# Reshaping an antibody interface with a UPF0033 domain

We start with an antibody Fv that sits across helices and strands of its target, a UPF0033 domain-containing protein. Nothing here is measured: both the structures and the effects on binding are computed predictions.

Here is the target: MKADKKINIKGLVCPYTFVKAKLAVEDMEVGQVLEILLDYEEALRSIPKSMEDHGQKVLKVEKINDTDWILVIRKEKE

And here is the starting Fv: VH: QVQLQESGPGLVKPSQTLSLTCSFSGFSLSNNDYRDGWIRQPSGKGLEWLAYIFLDVIIKYNPSLKSRLTISKDTSKNQVSLKITSVTAADTAVYFCARAINLYFVYWGQGTLVTVSS VL: DIQMTQSTSSLSASVGDRVTITCRASQRINNELAWYQQKPGKAVKLLIYYASSLQSGVPSRFSGSGSGTDYTLTISSLQQEDFATYFCQQSFSSHPTFGQGTKLEIK

The two are predicted to dock like this:
């Protein structure tokens, strides 16, 4: 799956992880895919939940090493 | 090896609450890719998705049934449960629990028949 | 919600036949479509995901194709064990929906 936008929020904590992810999605067009690289475990629950609550779709949550995760989201609503 | 097993009442009277439990074995709870939920099939009819839970905090329901459905997860027991309130004959079906990766239902239980009858 | 239509409810065929089952979505779904096999007394089995990707352990005679709103499942040489009901399902939205099913019967 090819991402249209990628952000790296490693080293950030709540609320900055959530705010940065939300702003990234708001800057995108419907149908576009956002990839998020992160290392803050609380964000693995808060970002997906916020996105799904606002009508976006979480496509993947993948652990890529001992500390890092990739989160993939498709924008489905303005 | 992931295995799913439904447990249900078999027979339920109209207007009562139908309660179902799905027991999971052979998997790790640390994987965050799974959506766990319920799909039903009335006799001789198609499959109807009912609900799933994702990341323990994201719950989605079939909009046509949303007011009557409650899904919950107990990670300590490796169980996912579904309740359907105010049942009628239209709720008679085989009920499957299933586990999805990216909403592709990879793992299915064998199904349990629930009959709603006076 | 996205409606999935399998226009053929029942299809008769013989062992060795090439069989095609079709599925149409009410909107474009970006190839986010699965095919399932259901036999009485058996668990439902995922055959194809993402329109054309073969699930592990599924025989290579099964293939999926299509794009946009129109998708097909093909069995290149029908075997005795392939007589079953086949369902498509869109995974595009957060509310998955299934086609009505196509029952494949012995001619």
């Amino acid at each position: 799956m090819k991402a249209d936008k990628k952000i790296n929020i490693k080293g950030l904590v709540c609320p900055y992880t959530f705010v940065k992810a939300k702003l990234a999605v708001e800057d995108m067009e419907v149908g576009q895919v956002l990839e998020i690289l992160l290392d803050y475990e609380e964000a693995l629950r808060s970002i997906p939940k916020s996105m799904e609550d606002h009508g976006q779709k979480v496509l993947k949550v993948e652990k890529i090493n001992d500390t890092d995760w990739i989160l993939v989201i498709r924008k489905e609503k303005e | 090896q992931v295995q799913l097993q439904e447990s249900g009442p078999g027979l339920v009277k109209p207007s009562q609450t139908l309660s179902l439990t799905c027991s999971f074995s052979g998997f790790s709870l640390s994987n965050n890719d799974y959506r766990d939920g319920w799909i039903r099939q009335p006799s001789g009819k198609g499959l109807e998705w009912l609900a799933y839970i994702f990341l323990d905090v994201i719950i989605k329901y079939n909009p046509s049934l949303k007011s009557r459905l409650t899904i919950s997860k107990d990670t300590s027991k490796n169980q996912v449960s579904l309740k359907i309130t105010s049942v009628t004959a239209a709720d008679t079906a085989v009920y499957f629990c299933a586990r999805a990766i990216n909403l592709y239902f990879v793992y299915w239980g064998q199904g349990t028949l629930v009959t709603v009858s006076s | 919600d996205i409606q999935m239509t399998q226009s053929t409810s029942s299809l008769s065929a013989s062992v060795g036949d090439r069989v095609t089952i079709t599925c149409r979505a009410s909107q474009r779904i970006n190839n986010e479509l699965a095919w399932y096999q259901q036999k009485p007394g058996k668990a439902v089995k995922l055959l194809i995901y993402y329109a054309s990707s073969l699930q592990s352990g599924v025989p290579s005679r099964f293939s999926g194709s299509g794009s946009g709103t129109d998708y097909t499942l093909t069995i290149s040489s029908l075997q005795q064990e392939d007589f079953a009901t086949y369902f498509c399902q869109q995974s595009f939205s957060s509310h998955p929906t299934f086609g009505q099913g196509t029952k494949l019967e012995i001619k």

Antibody residues carry H: or L: for the heavy or light chain, and target residues have no prefix. Numbering runs sequentially along each chain, not by an antibody scheme.

CDR-H2 lays H:L55, H:V57 and H:I58 against the helix bearing P48, K49 and E52, while H:F54 rests on V58. Both H:R35 and H:K60 form salt bridges with E52, and H:D33 hydrogen-bonds to the backbone of V61. The light chain holds K57 and R74, through salt bridges from L:E32 and backbone hydrogen bonds from CDR-L3.

Each variant is built on, and compared with, the best design so far, which we call the reference.

## L:S53->N

With L:S53->N, predicted affinity is essentially unchanged, and we keep the starting design. Neither serine nor asparagine makes a lasting contact from this CDR-L2 position, so the swap has little to act on.

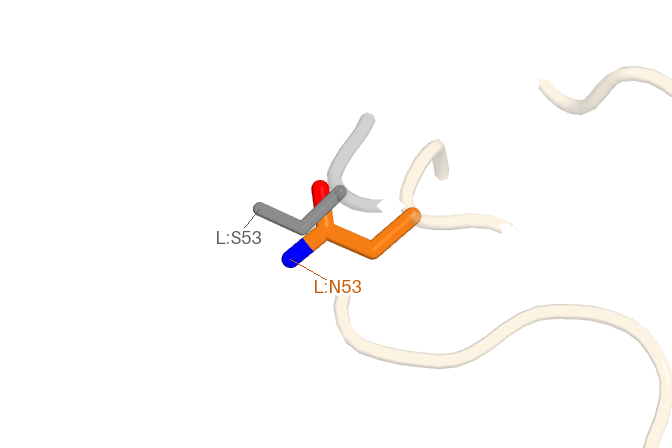
L:S53->N, with the old side chain gray and the new one orange; target residues, blue in other close-ups, are too distant to appear. Each close-up shows one of several predicted models, with close polar atoms joined by dashes; the text follows the consensus of the predictions, so the two can differ.

## H:L55->V, H:I58->M and H:N102->W

Together, H:L55->V, H:I58->M and H:N102->W rank worse. In the reference, the two CDR-H2 residues share P48, H:I58 also covers K49 and E52, and H:N102 in CDR-H3 only grazes L59. The variant cannot be placed reliably. Disturbed helix packing is plausible, but so is trouble fitting the tryptophan.

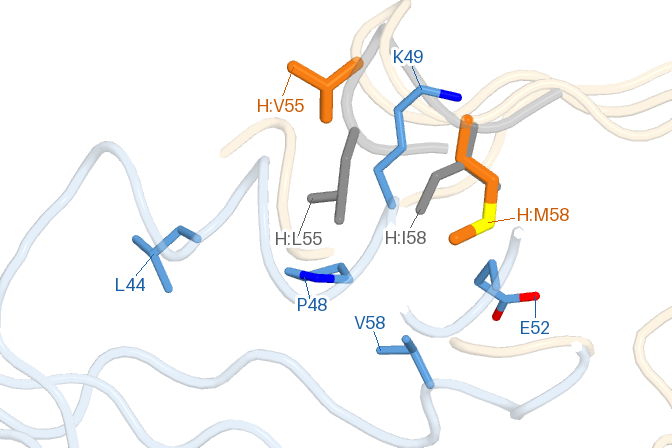
H:I58->M and H:L55->V, laid onto the reference pose near L44, P48, K49, E52 and V58.

## L:S93->E

Predicted affinity falls with L:S93->E. This CDR-L3 serine brushes K57, so we might imagine a glutamate forming a salt bridge. But no dependable pose emerges, and the contacts leave the loss unexplained.

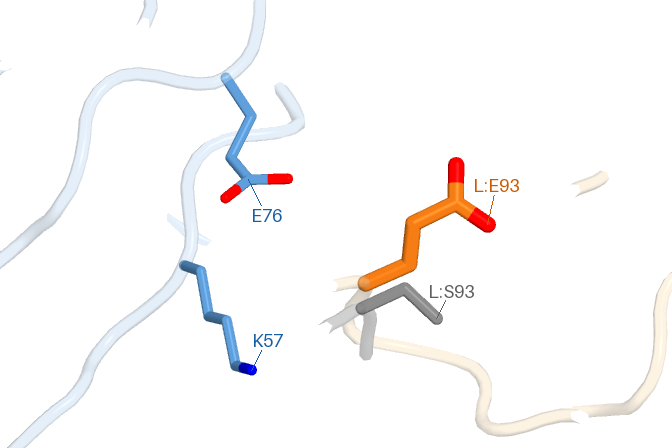
L:S93->E beside K57 and E76.

## H:D33->E, H:N102->D and H:L103->Y

The combination of H:D33->E, H:N102->D and H:L103->Y is predicted to bind better and becomes the reference.

In CDR-H1, the longer H:E33 trades the hydrogen bond to the V61 backbone for one to the K63 backbone, and lies against E62. In CDR-H3, two marginal contacts become substantial. H:D102 packs against K60 and pairs with its charge. H:Y103, where leucine just reached K57, covers K57 and L59 and hydrogen-bonds to the V58 backbone.

Elsewhere, H:F54 picks up V61. The hold on E52 loosens, as H:R35 loses its salt bridge and H:K60 its packing and hydrogen bond to the backbone. The gains along the strands seem to outweigh this, though we cannot credit any one mutation from this variant.

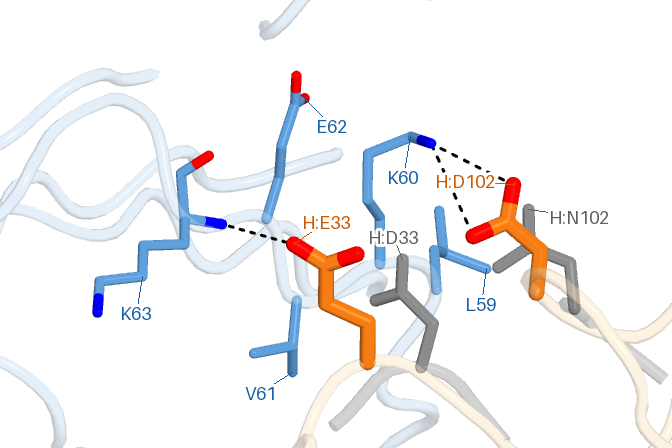
H:D33->E and H:N102->D along the target stretch from L59 to K63.

## L:F92->Y

L:F92->Y ranks about the same, so phenylalanine stays. Either ring at this CDR-L3 position lies on R74, and the backbone hydrogen bonds to K57 and R74 persist. The added hydroxyl appears to contribute little.

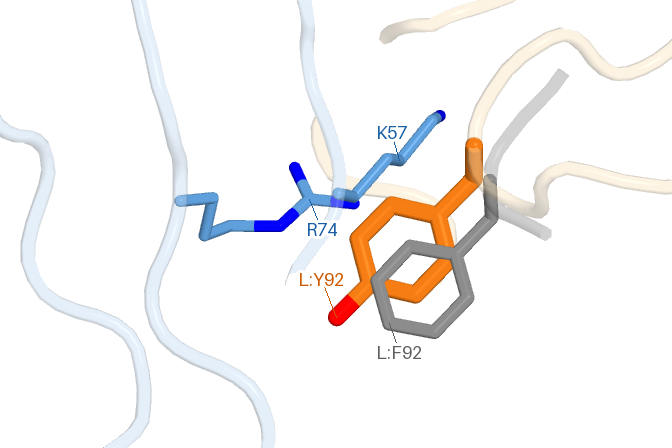
L:F92->Y with K57 and R74.

## H:D102->P, L:N30->Y and L:F92->L

With H:D102->P, L:N30->Y and L:F92->L, predicted affinity is far lower. The pose is uncertain, so we reason from what is removed. Proline cannot keep the salt bridge to K60, and leucine takes away the ring on R74. L:N30, in CDR-L1, has only a glancing contact with R74 to lose, although added bulk there could also matter.

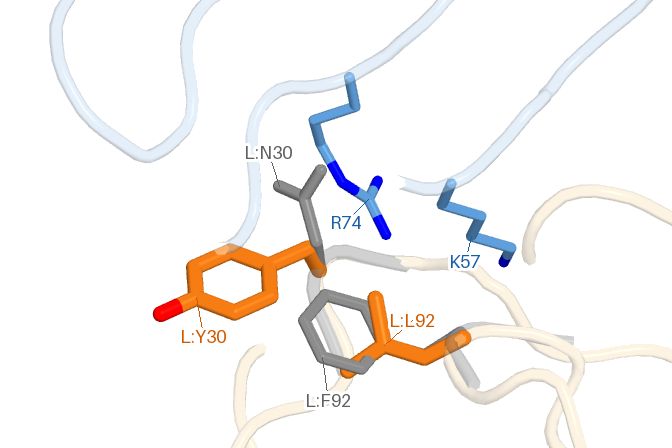
L:F92->L and L:N30->Y, superimposed on the reference pose beside K57 and R74.

## H:F54->N, H:V57->T and L:N30->F

The variant carrying H:F54->N, H:V57->T and L:N30->F ranks far worse. In the reference, H:F54 covers V58 and V61, while H:V57 meets K49 through packing and a backbone hydrogen bond. Making both more polar probably weakens a hydrophobic patch. Without a trustworthy pose, though, we cannot say what the new ring near R74 does.

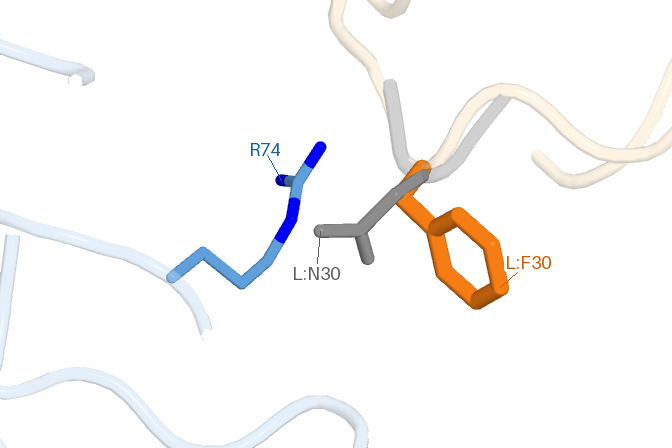
L:N30->F near R74, overlaid on the reference pose.

## H:I101->R

Predicted affinity rises with H:I101->R, and we carry it forward. The isoleucine in CDR-H3 has no stable contact with the target, and the arginine ends up near K60, another positive charge. We would normally count that against it, so the contacts do not explain this gain.

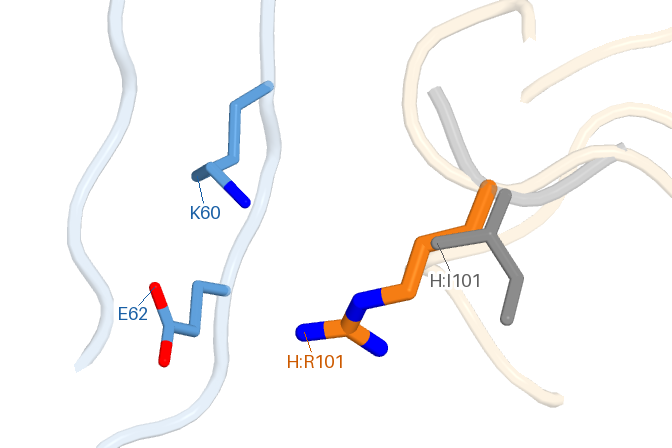
H:I101->R with K60 and E62.

## L:F92->Y alongside H:R101

On the new reference, L:F92->Y again leaves predicted affinity about level and is not kept. Tyrosine reproduces both the packing on R74 and the backbone hydrogen bonds, which suggests the two rings are interchangeable here.

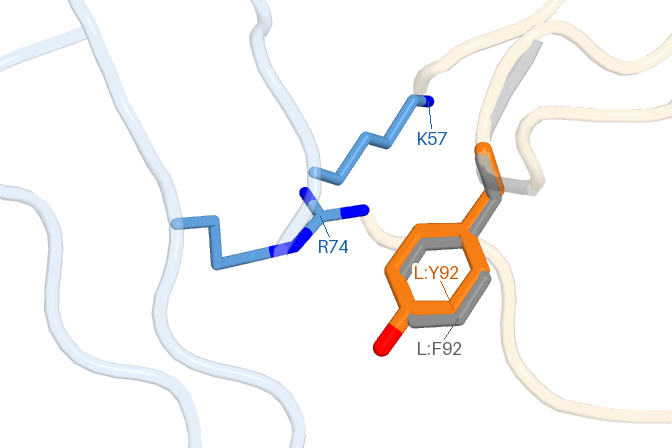
L:F92->Y next to K57 and R74.

## H:D102->N

Reverting one position, H:D102->N, makes predicted affinity fall sharply. Asparagine is nearly the size of aspartate but neutral. The salt bridge and packing on K60 give way to faint contact with L59 and K60, and a new contact between H:V57 and R45 does not compensate. Because this mutation stands alone, it is good evidence that the negative charge matters.

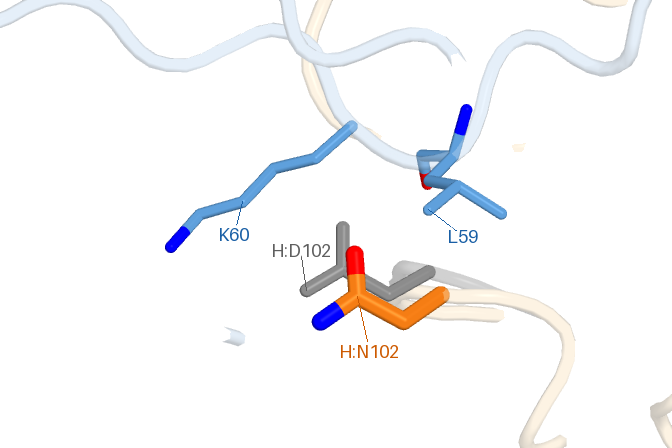
H:D102->N beside L59 and K60.

## H:I58->H

H:I58->H is predicted to bind far worse. Isoleucine fits against P48, K49 and E52, whereas the histidine variant has no convincing placement. A flat, polar ring is probably a poor match for the proline and the aliphatic stems of its charged neighbours.

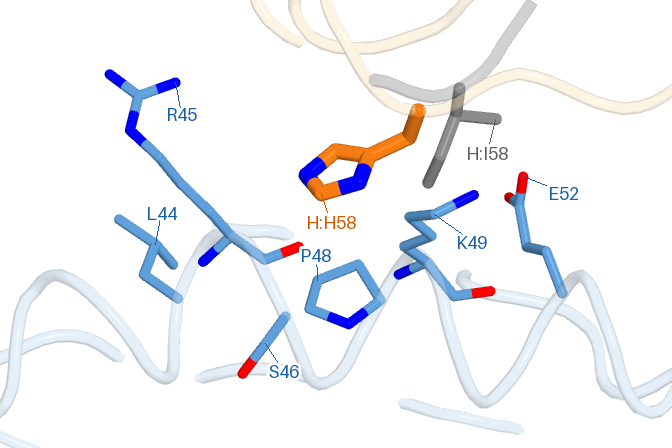
H:I58->H by the helix residues L44, R45, S46, P48, K49 and E52.

## H:D102->K

The charge reversal H:D102->K ranks far worse. Lysine still lies against K60, but the salt bridge is gone. CDR-H1 loosens too: H:N32 leaves L44, and H:E33 loses its hydrogen bond to K63. Read alongside the asparagine result, this suggests that touching K60 is not enough without the opposite charge.

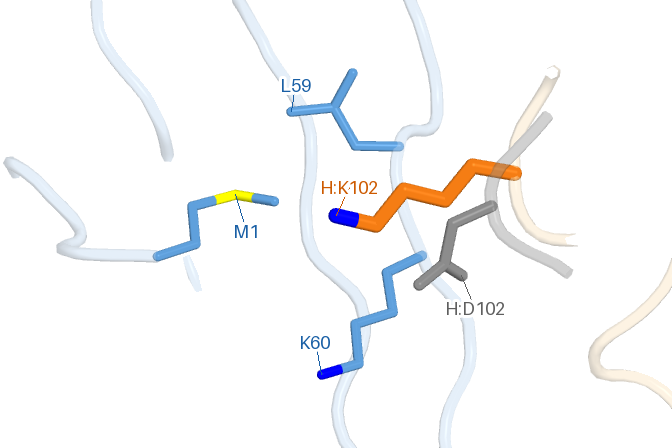
H:D102->K with M1, L59 and K60.

## H:E33->R, H:R35->H and H:I58->V

Predicted affinity is lower for H:E33->R, H:R35->H and H:I58->V, and the antibody adopts a different pose. These positions leave E62, K63, V58 and the P48 helix. Now H:R33 lies on L23 and pairs with D27, H:H35 meets K20, and H:V58 meets Y16. The new contacts belong to another surface, so they say little about each mutation at the original site.

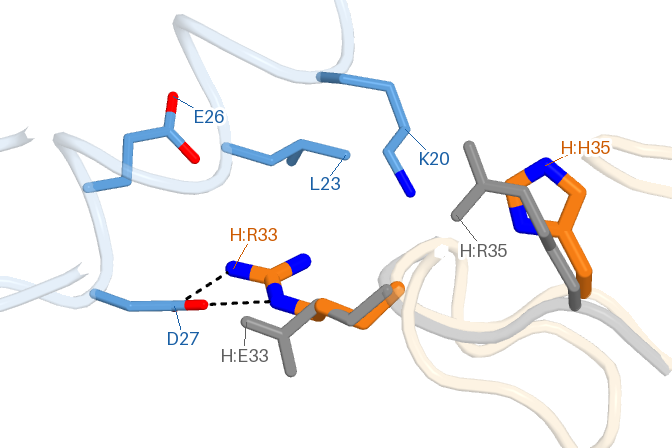
H:E33->R and H:R35->H near K20, L23, E26 and D27, with the old binder laid onto the new pose.

## H:N32->Y, L:E32->Q and L:F92->Y

Combining H:N32->Y, L:E32->Q and L:F92->Y gives a far lower predicted affinity. H:N32 touches L44 and W69 and hydrogen-bonds to R45; tyrosine keeps all three partners and adds E41. Meanwhile, neutral L:Q32 loses the salt bridges to K57 and R74, and L:Y92 preserves the old contacts.

Since L:F92->Y alone makes little difference, suspicion falls on the other two. The lost charge is the simpler explanation, but the bulkier H:Y32 is not cleared just because it touches more.

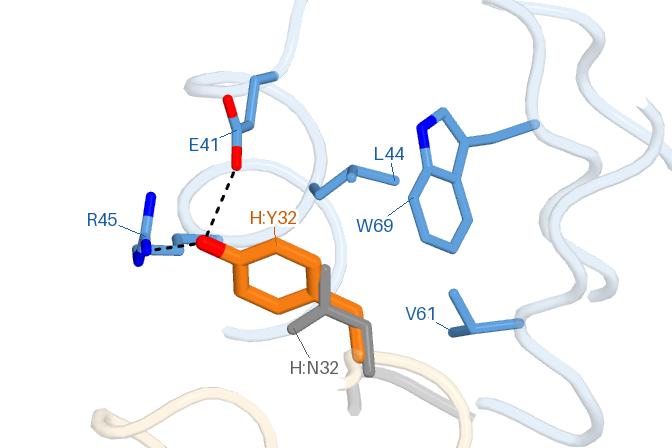
H:N32->Y among E41, L44, R45, V61 and W69.

## H:R35->Q

H:R35->Q ranks better and becomes the reference. This CDR-H1 arginine, already parted from E52, still hydrogen-bonds to the V58 backbone; glutamine makes no persistent contact at all.

Around it, new packing appears: H:E33 on V61, H:V57 on R45 and H:Y103 on V58. In exchange, H:I58 leaves K49 and L:E32 loses its salt bridge to K57. Perhaps removing a long, charged side chain lets its neighbours settle more closely against the target.

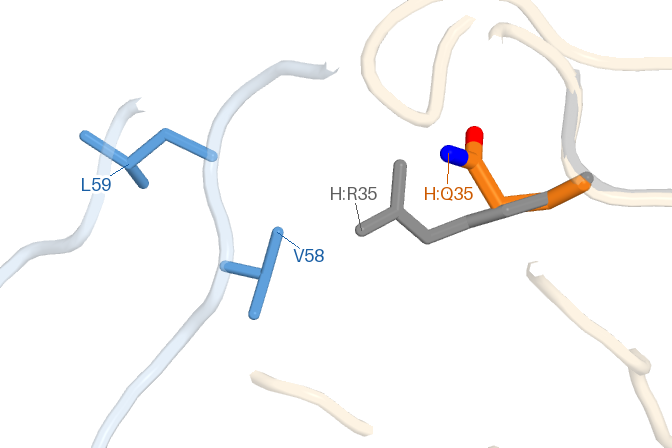
H:R35->Q near V58 and L59.

## H:S30->H, H:Y103->P and L:F92->L

Predicted affinity falls steeply with H:S30->H, H:Y103->P and L:F92->L, and the pose becomes unreliable. H:S30 in CDR-H1 has no regular target partner. By contrast, H:Y103 spans K57, V58 and L59, and L:F92 covers R74. Losing those rings is the likely cost, and proline may also distort CDR-H3.

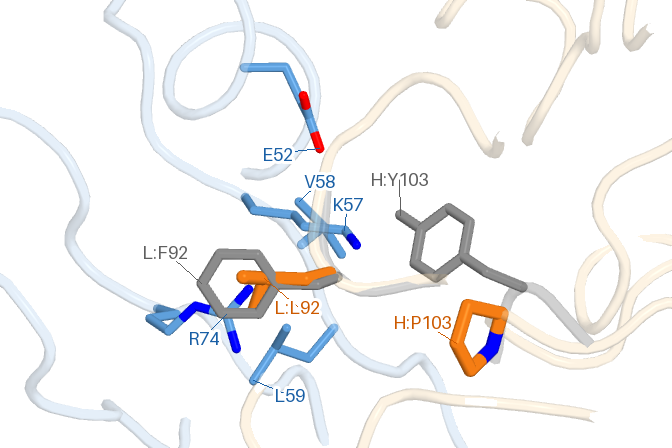
L:F92->L and H:Y103->P, placed on the reference pose with E52, K57, V58, L59 and R74.

## H:S30->N, H:Y103->G and L:F92->Y

The set H:S30->N, H:Y103->G and L:F92->Y is predicted to bind far worse. H:N30 stays off the target and L:Y92 keeps the usual contacts, but glycine loses everything H:Y103 does along the strand. H:E33 also slips off V61, while H:I58 regains K49. The missing tyrosine is the strongest suspect, although its removal is not tested alone.

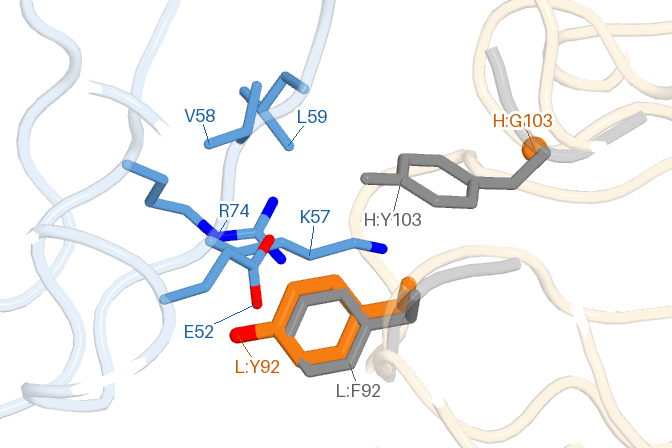
L:F92->Y and H:Y103->G with E52, K57, V58, L59 and R74.

## H:I58->Y

With H:I58->Y, the design ranks far worse, so isoleucine stays. It rests on P48 and E52 in the reference, while the tyrosine variant finds no well-defined pose. As with histidine, a ring seems to suit this helix surface less than a compact, branched side chain.

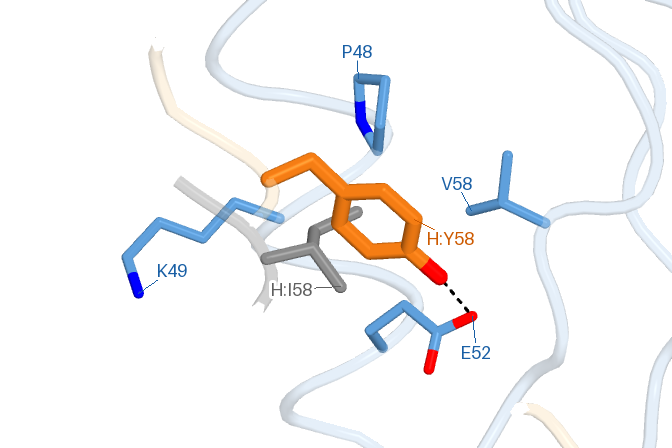
H:I58->Y beside P48, K49, E52 and V58.

## The resulting design and what the target wants

The best design overall is the one reached with H:R35->Q, which also carries H:D33->E, H:I101->R, H:N102->D and H:L103->Y. Its light chain is unchanged. It is predicted to bind far better than the start, with a confidently modelled interface.

Here is its sequence: VH: QVQLQESGPGLVKPSQTLSLTCSFSGFSLSNNEYQDGWIRQPSGKGLEWLAYIFLDVIIKYNPSLKSRLTISKDTSKNQVSLKITSVTAADTAVYFCARARDYYFVYWGQGTLVTVSS VL: DIQMTQSTSSLSASVGDRVTITCRASQRINNELAWYQQKPGKAVKLLIYYASSLQSGVPSRFSGSGSGTDYTLTISSLQQEDFATYFCQQSFSSHPTFGQGTKLEIK

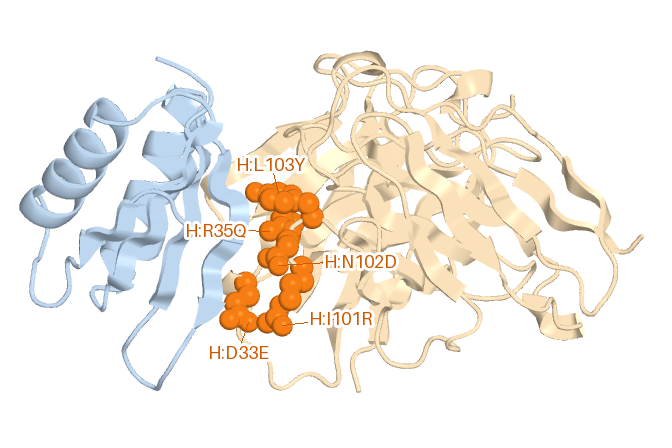
The final complex, with the target pale blue, the binder pale orange and the side chains that differ from the start as orange spheres.

So what do the predictions favor? First, acids facing the target's basic strand residues. The clearest case is H:D102 against K60, where both a neutral amide and a positive charge rank far worse. L:E32 against R74 points the same way, on less direct evidence.

Second, they favor aromatic cover on the strands: H:Y103 across K57 to L59, H:F54 on V58 and V61, and phenylalanine or tyrosine at L:92 on R74. Hydrogen bonds frame these contacts, from H:Y103 and H:E33 to the target's backbone, and from the CDR-L3 backbone to K57 and R74.

Third, they favor aliphatic side chains on the helix, particularly H:I58, supported by H:L55 and H:V57, with H:K60 pairing with E52. Glutamine at H:35 and arginine at H:101 are also preferred, though neither shows a favorable direct contact.

The predictions argue against a ring at H:58 or losing the charge at H:102. Stripping away the interface aromatics also looks costly, with the caution that we only see those losses in combination with other mutations.